The target was a DUF4160 domain-containing protein from Treponema.

Target sequence: MPSISRFFGIVIYMYPDDHNPPHFHALCDDRSCIVDINKAKAKGDLTKREKKLVEAWAEIHRNELLNNWDLMMRENRVNDIEPLK

Starting minibinder sequence: DEDDEDDEDDEDDGGGRTVEEVIEQVKEFIDKQVDKAKKKGVSEKDAKKVGEKTAEKALKEINTKDPDILYADLLVAIAKALEKLAAAAAAKS

This is the structural model for those sequences.
């Protein structure tokens, strides 16, 4: 699965054939979160710091992430998104 | 909720950037966002004013010791403010 972005040790993925609402996955080592794109809200095992970084990134790039959701559901592919520095 | 949650004072020397470096990087982000807003019909002067004022206000309001969180929060505030400005400009066109 190609990553959408990588920053602060976190890797961003999106899976094909997934269910609404639009979301992506953020992984760091053995830990992960599911992140609701419209709410920019992470749920899962990432640390508080990691969740804050991912949630901020999702807010900045919400439109690009929604476009990637549609693209993934239709065509099984994503465009890269600029990482959080 | 505004109390320290965890990890406070544990990572002040992890090779991270200073607040001054964060501010410089925010200025670079503002320039990029101003360019995007101009393409949506916002004047450069208005976009830059909104971006800089938003950053100044957010810097006073954000309560964190982590420069990476500070950077992320500043970027969110700026992006939101300029997107709102651009949406208003587009509605007038």
């Amino acid at each position: 699965m190609p990553s959408i972005s990588r920053f602060f040790g976190i890797v961003i993925y999106m899976y094909p054939d997934d269910h609404n609402p639009p979301h992506f996955h953020a992984l760091c080592d053995d830990r992960s979160c599911i992140v609701d794109i419209n709410k920019a809200k992470a749920k899962g095992d990432l640390t508080k710091r990691e969740k804050k970084l991912v949630e901020a990134w999702a807010e900045i790039h919400r439109n690009e992430l929604l476009n990637n959701w549609d693209l993934m559901m239709r065509e099984n592919r994503v465009n890269d998104i600029e990482p959080l520095k | 909720d505004e109390d320290d949650e965890d990890d406070e004072d544990d990572e002040d020397d992890g090779g991270g950037r200073t607040v001054e470096e964060v501010i410089e990087q925010v200025k670079e982000f503002i320039d990029k966002q101003v360019d995007k807003a101009k393409k949506k019909g916002v004047s450069e002067k208005d976009a830059k004013k909104v971006g800089e004022k938003t950053a100044e206000k957010a810097l006073k309001e954000i309560n964190t010791k982590d420069p990476d969180i500070l950077y992320a929060d500043l970027l969110v505030a700026i992006a939101k403010a300029l997107e709102k400005l651009a949406a208003a400009a587009a509605a007038k066109s």

No binding measurements enter this account; every structure and outcome is a computed prediction.

Trial 1 made the mutation D35E in the binder's first helix, where Asp35 had no lasting contact with the target. Per the model, binding moved neither up nor down relative to the starting design, which remained the working design. Glu35 made no lasting contact either, and a slightly longer acid away from the interface presumably had little to change.

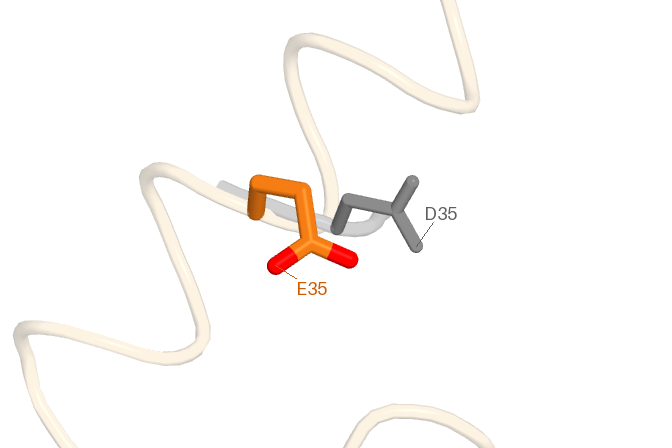
D35E, with no target residue near enough to draw; close-ups show the old side chain in gray, the new one in orange and target residues in blue. Throughout, dashed lines are the polar contacts of just the one model drawn; the text counts only contacts that most of the models share.

Trial 2 combined L75Y/E83Q in the binder's third helix. Leu75 had packed against target Ile60, while Glu83 only grazed target Asn63. The predicted effect was to reduce binding, and the pair was dropped. Tyr75 still lay against Ile60, and Gln83 now brushed that residue too. A bulky ring with a polar tip may have fitted poorly beside the branched isoleucine, but its effect could not be separated from the loss of charge at position 83.

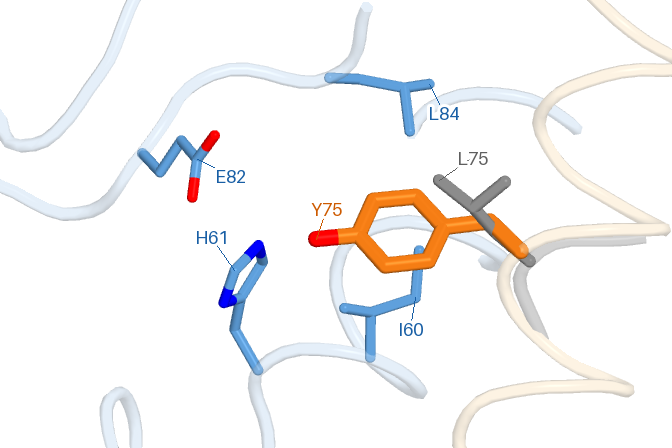
L75Y with target Ile60, His61, Glu82 and Leu84.

Trial 3 introduced D66L/K80E. Binder Asp66, in the loop before the third helix, had formed a salt bridge with target Arg49, and binder Lys80, within that helix, had formed another with target Glu59. The predicted interface was far worse than the working design's, and neither mutation was kept. The model could no longer place the binder with confidence. Leucine cannot pair with an arginine's charge, and glutamate would be expected to repel Glu59, so either change could have done the damage.

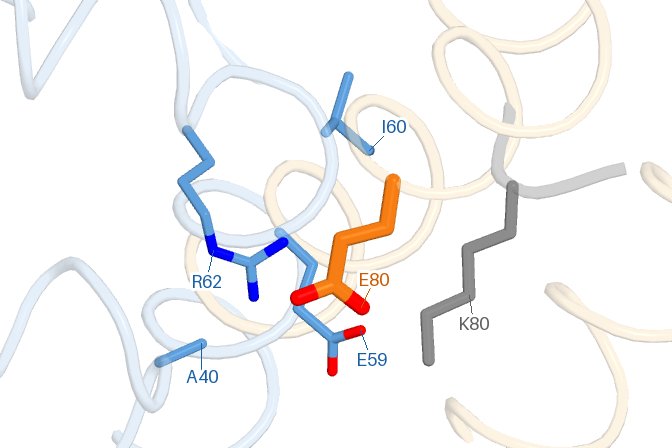
K80E laid onto the earlier design's pose, with target Ala40, Glu59, Ile60 and Arg62.

Trial 4 tested I69L/K80R, both in the third helix. Binder Ile69 had rested on Arg49, Lys52 and Leu53 of a target helix, and Lys80 had paired with target Glu59. The complex was predicted to be tighter, and this variant became the working design. Leu69 touched the same residues, while Arg80 kept the salt bridge and also packed against Glu59. Arginine's broad, flat end offers more contact surface than lysine's, and leucine generally suits a helix better than isoleucine does. Either or both may have helped.

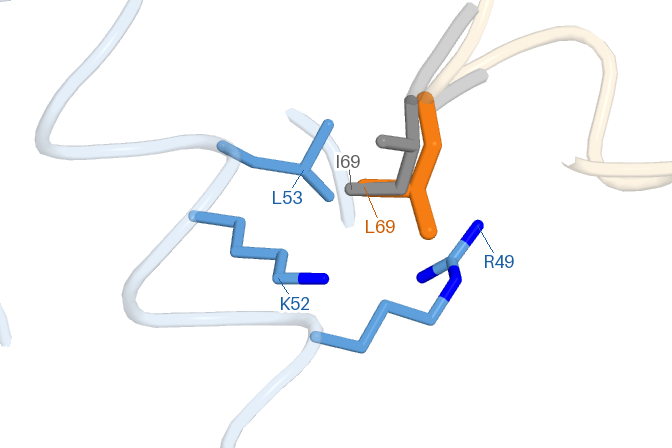
I69L with target Arg49, Lys52 and Leu53.

Trial 5 made V22A/L69I. Val22, in the binder's first helix, had no regular contact with the target, whereas Leu69 lay on target Arg49, Lys52 and Leu53. Modelled binding moved downward, so the working design stood. Ala22 stayed clear of the target, and Ile69 kept the same partners, leaving the contacts with no explanation to offer. Together with trial 4, this suggested a preference for leucine at 69, although trimming Val22 might instead have loosened the binder's own packing.

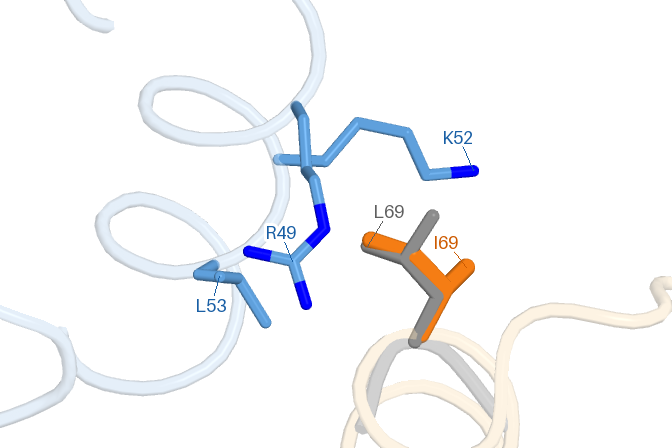
L69I with target Arg49, Lys52 and Leu53.

Trial 6 placed K49R in the binder's second helix, where Lys49 did not engage the target. The mutation did essentially nothing to predicted binding and was not adopted. The binder's new arginine also stayed out of the interface, so exchanging one positive side chain for another probably mattered little here.

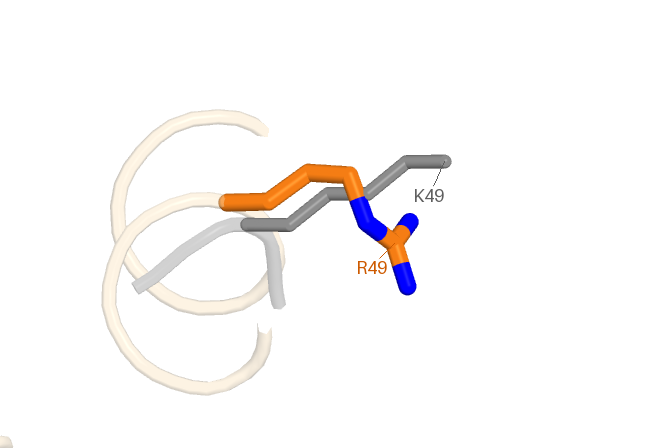
K49R in the binder, with no target residue near enough to draw.

Trial 7 tried V26R in the first helix, at a valine with no sustained target contact. The interface was predicted to be much poorer than that of the working design, and the mutation was discarded. Arg26 did not engage the target either, so the contacts did not account for the loss. One possibility is that Val26 helped hold the binder's helices together, a role that a long, charged side chain would fill badly.

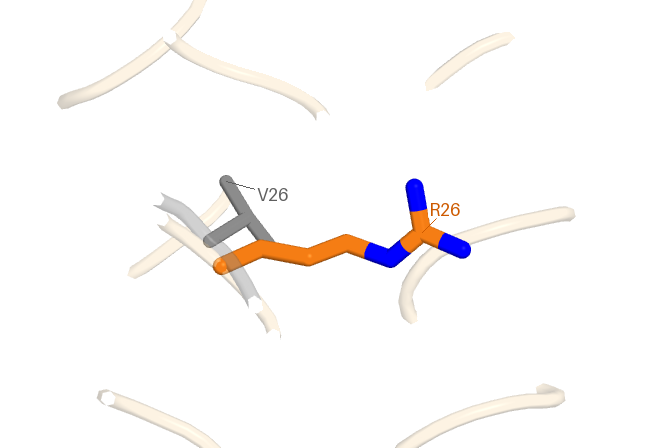
V26R, with no target residue near enough to draw.

Trial 8 made D4E in the binder's acidic N-terminal stretch, where Asp4 had no persistent partner on the target. The complex was likely no different in predicted strength, and the working design was retained. Glu4 found no partner either. Elsewhere, binder Val76 lost its packing against target Ile60, apparently at little cost.

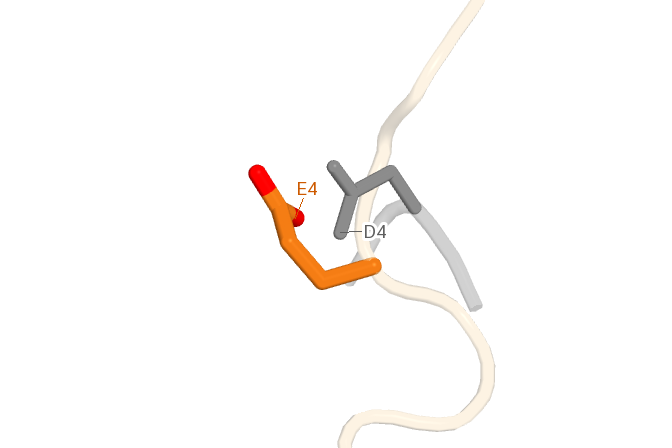
D4E, with no target residue near enough to draw.

Trial 9 introduced A72M in the third helix, where binder Ala72 sat just within reach of target Leu53, Ala56 and Leu84. Per the model, binding fell sharply, and alanine stayed. The variant had no reliable docked position. Although these hydrophobic neighbours might seem to invite a larger side chain, the likelier reading was that alanine's methyl group already used the available room and let the binder's helix lie close to the target.

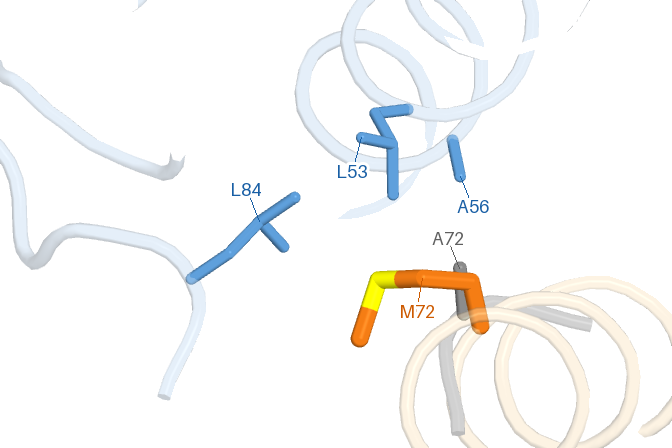
A72M with target Leu53, Ala56 and Leu84.

Trial 10 paired R17H/A72Y. Arg17, in the loop before the binder's first helix, had hydrogen-bonded to the backbone of target Lys85, and Ala72 had lightly touched target Leu53, Ala56 and Leu84. Predicted binding was greatly reduced, and both mutations were set aside. Again the model settled on no convincing arrangement. Tyrosine probably crowded the space that had not accepted methionine, though the shorter histidine may also have failed to reach Lys85.

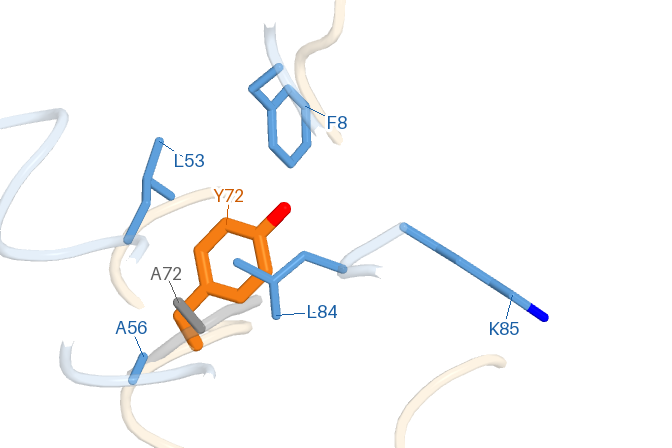
A72Y with target Phe8, Leu53, Ala56, Leu84 and Lys85.

Trial 11 tested F29M/D66R. Phe29, in the binder's first helix, had packed on target Ile60, and Asp66 had paired with target Arg49. The modelled interface was far worse than the working design's, so neither change went forward. The binder's placement was too uncertain to read contacts from. Arg66 would have set a positive charge against Arg49, while methionine gave up a rigid aromatic surface. Both variants lacking Asp66 had fared badly, which pointed to its salt bridge, but each carried a second mutation.

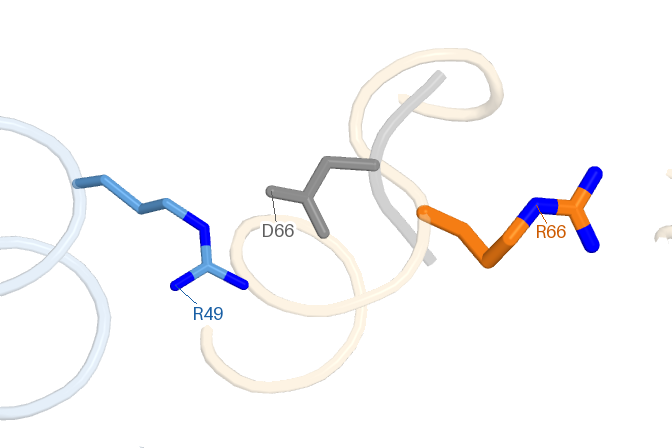
D66R laid onto the earlier design's pose, with target Arg49.

Trial 12 combined L69A/A72M/R80Y along the third helix. Leu69 had covered target Arg49, Lys52 and Leu53, Ala72 had skimmed target Leu53, Ala56 and Leu84, and Arg80 had packed and paired with target Glu59. The complex was predicted to be much looser, and the working design was unchanged. No trustworthy binding geometry emerged. Since A72M alone had produced a similar result, this trial said little about the smaller side chain at 69 or the lost charge at 80.

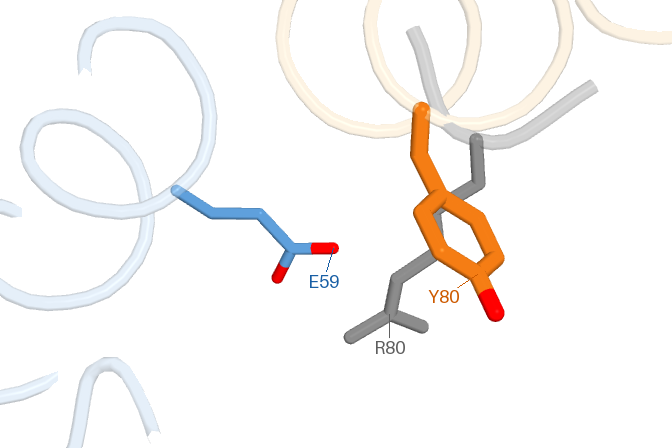
R80Y laid onto the earlier design's pose, with target Glu59.

Trial 13 made A79K in the third helix, where Ala79 had no consistent contact with the target. Modelled binding moved upward, and the variant became the working design, carrying Leu69 and Arg80 with it. Lys79 formed a hydrogen bond to the backbone of target Ile60. Lysine's length probably let its amino group reach a carbonyl oxygen that alanine could neither reach nor bond to. As this mutation came alone, the gain could be assigned to it.

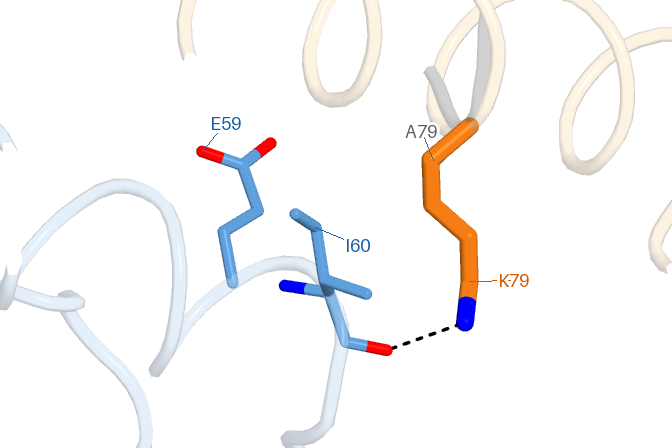
A79K with target Glu59 and Ile60.

Trial 14 introduced R17Q/Q25N/A89V. Binder Arg17 had bonded to the backbone of target Lys85, while Gln25 in the first helix and Ala89 in the third had no stable target contacts. The predicted effect was a large reduction in binding, and the set was dropped. Gln17 only brushed target Phe8 and Lys85, Asn25 packed on Lys85, and Val89 stayed out of contact. Binder Asp73 gained a salt bridge with target Lys52, and Lys79 exchanged its backbone hydrogen bond for packing on target Glu59 and Ile60. The lost backbone bonds may have outweighed the new contacts, though asparagine and valine also favor helices less than the residues they replaced.

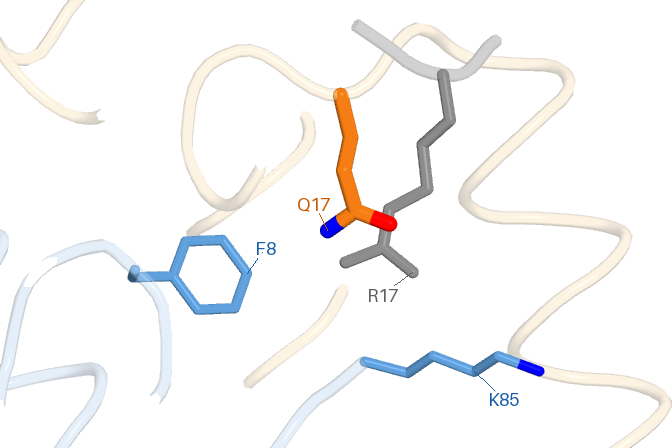
R17Q with target Phe8 and Lys85.

Trial 15 made L75A/A77R/K92A, all in the third helix. Leu75 had packed against target Ile60, whereas Ala77 and Lys92 had not engaged the target. The predicted interface was better than that of the working design, and all three mutations were carried forward. Ala75 still touched Ile60, while Arg77 and Ala92 remained outside the interface. Binder Lys79 gained packing on Ile60 and a hydrogen bond to the backbone of target Glu59. A smaller residue at 75 may have let Lys79 settle closer, which would agree with the poorer showing of the Tyr75 variant, but no trial isolated this position.

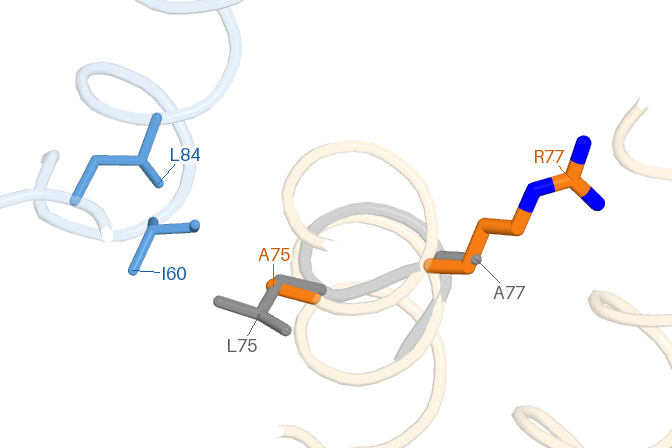
L75A and A77R with target Ile60 and Leu84.

Trial 16 tested D68I in the third helix, where binder Asp68 had packed on target Phe8 and formed a salt bridge with target Arg49. The modelled complex was far looser, and aspartate was kept. Ile68 lay against Phe8 and Leu53, and binder Ala72 gained packing on target Leu84, but the salt bridge was gone. The extra hydrophobic contact apparently could not replace the charge pairing with Arg49.

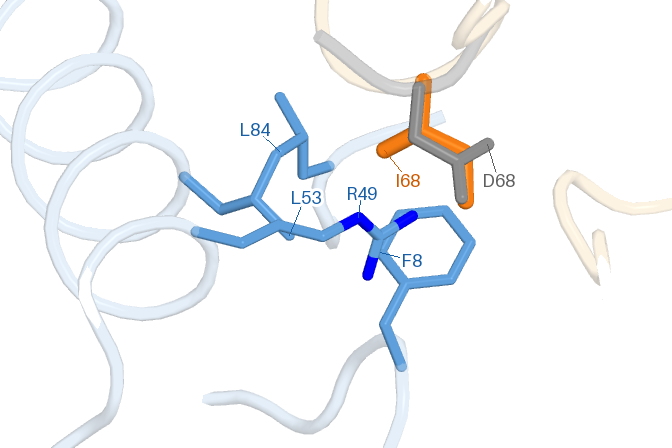
D68I with target Phe8, Arg49, Leu53 and Leu84.

The best design overall came from trial 15 and carried I69L/L75A/A77R/A79K/K80R/K92A. It had a confidently modelled interface and was predicted to bind far better than the starting design.

Final sequence: DEDDEDDEDDEDDGGGRTVEEVIEQVKEFIDKQVDKAKKKGVSEKDAKKVGEKTAEKALKEINTKDPDLLYADLAVRIKRALEKLAAAAAAAS

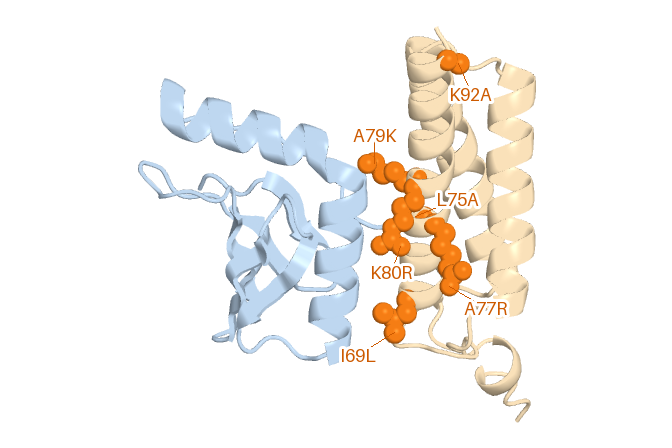
The whole final complex, with the target in pale blue, the binder in pale orange and side chains that differ from the start as orange spheres.

For this target, the predictions favored a binder helix lying close along the surface from target Arg49 to Ile60, with complementary charges at each end. Target Arg49 called for acidic partners, most clearly binder Asp68 and probably Asp66. Target Glu59 was best served by a basic residue at binder position 80, with arginine the likely choice. Beside it, binder Lys79 reached the target backbone and packed on Ile60, despite lying near the like-charged target Arg62.

Between those ends, the favored binder side chains were hydrophobic and modest in size: Leu69 against target Arg49, Lys52 and Leu53, alanine at 72, probably alanine at 75, and Val76 against target Ala56 and Glu59. Binder Phe29 added cover for Ile60. The target's C-terminal loop was held by binder Arg17 at the Lys85 backbone, Glu28 paired with Lys85, Lys32 paired with Glu82, and Tyr71 against Leu84 and Lys85, though the last three were never varied.

The predictions argued most directly against enlarging binder Ala72, trading the charge of Asp68 for hydrophobic contact, or putting arginine in place of Val26, even though that valine lay outside the interface. With less certainty, they also discouraged replacing Arg17 or Asp66, adding bulk at 75 and removing the positive charge at 80. Conservative swaps at binder positions 4, 35 and 49 offered no predicted gain.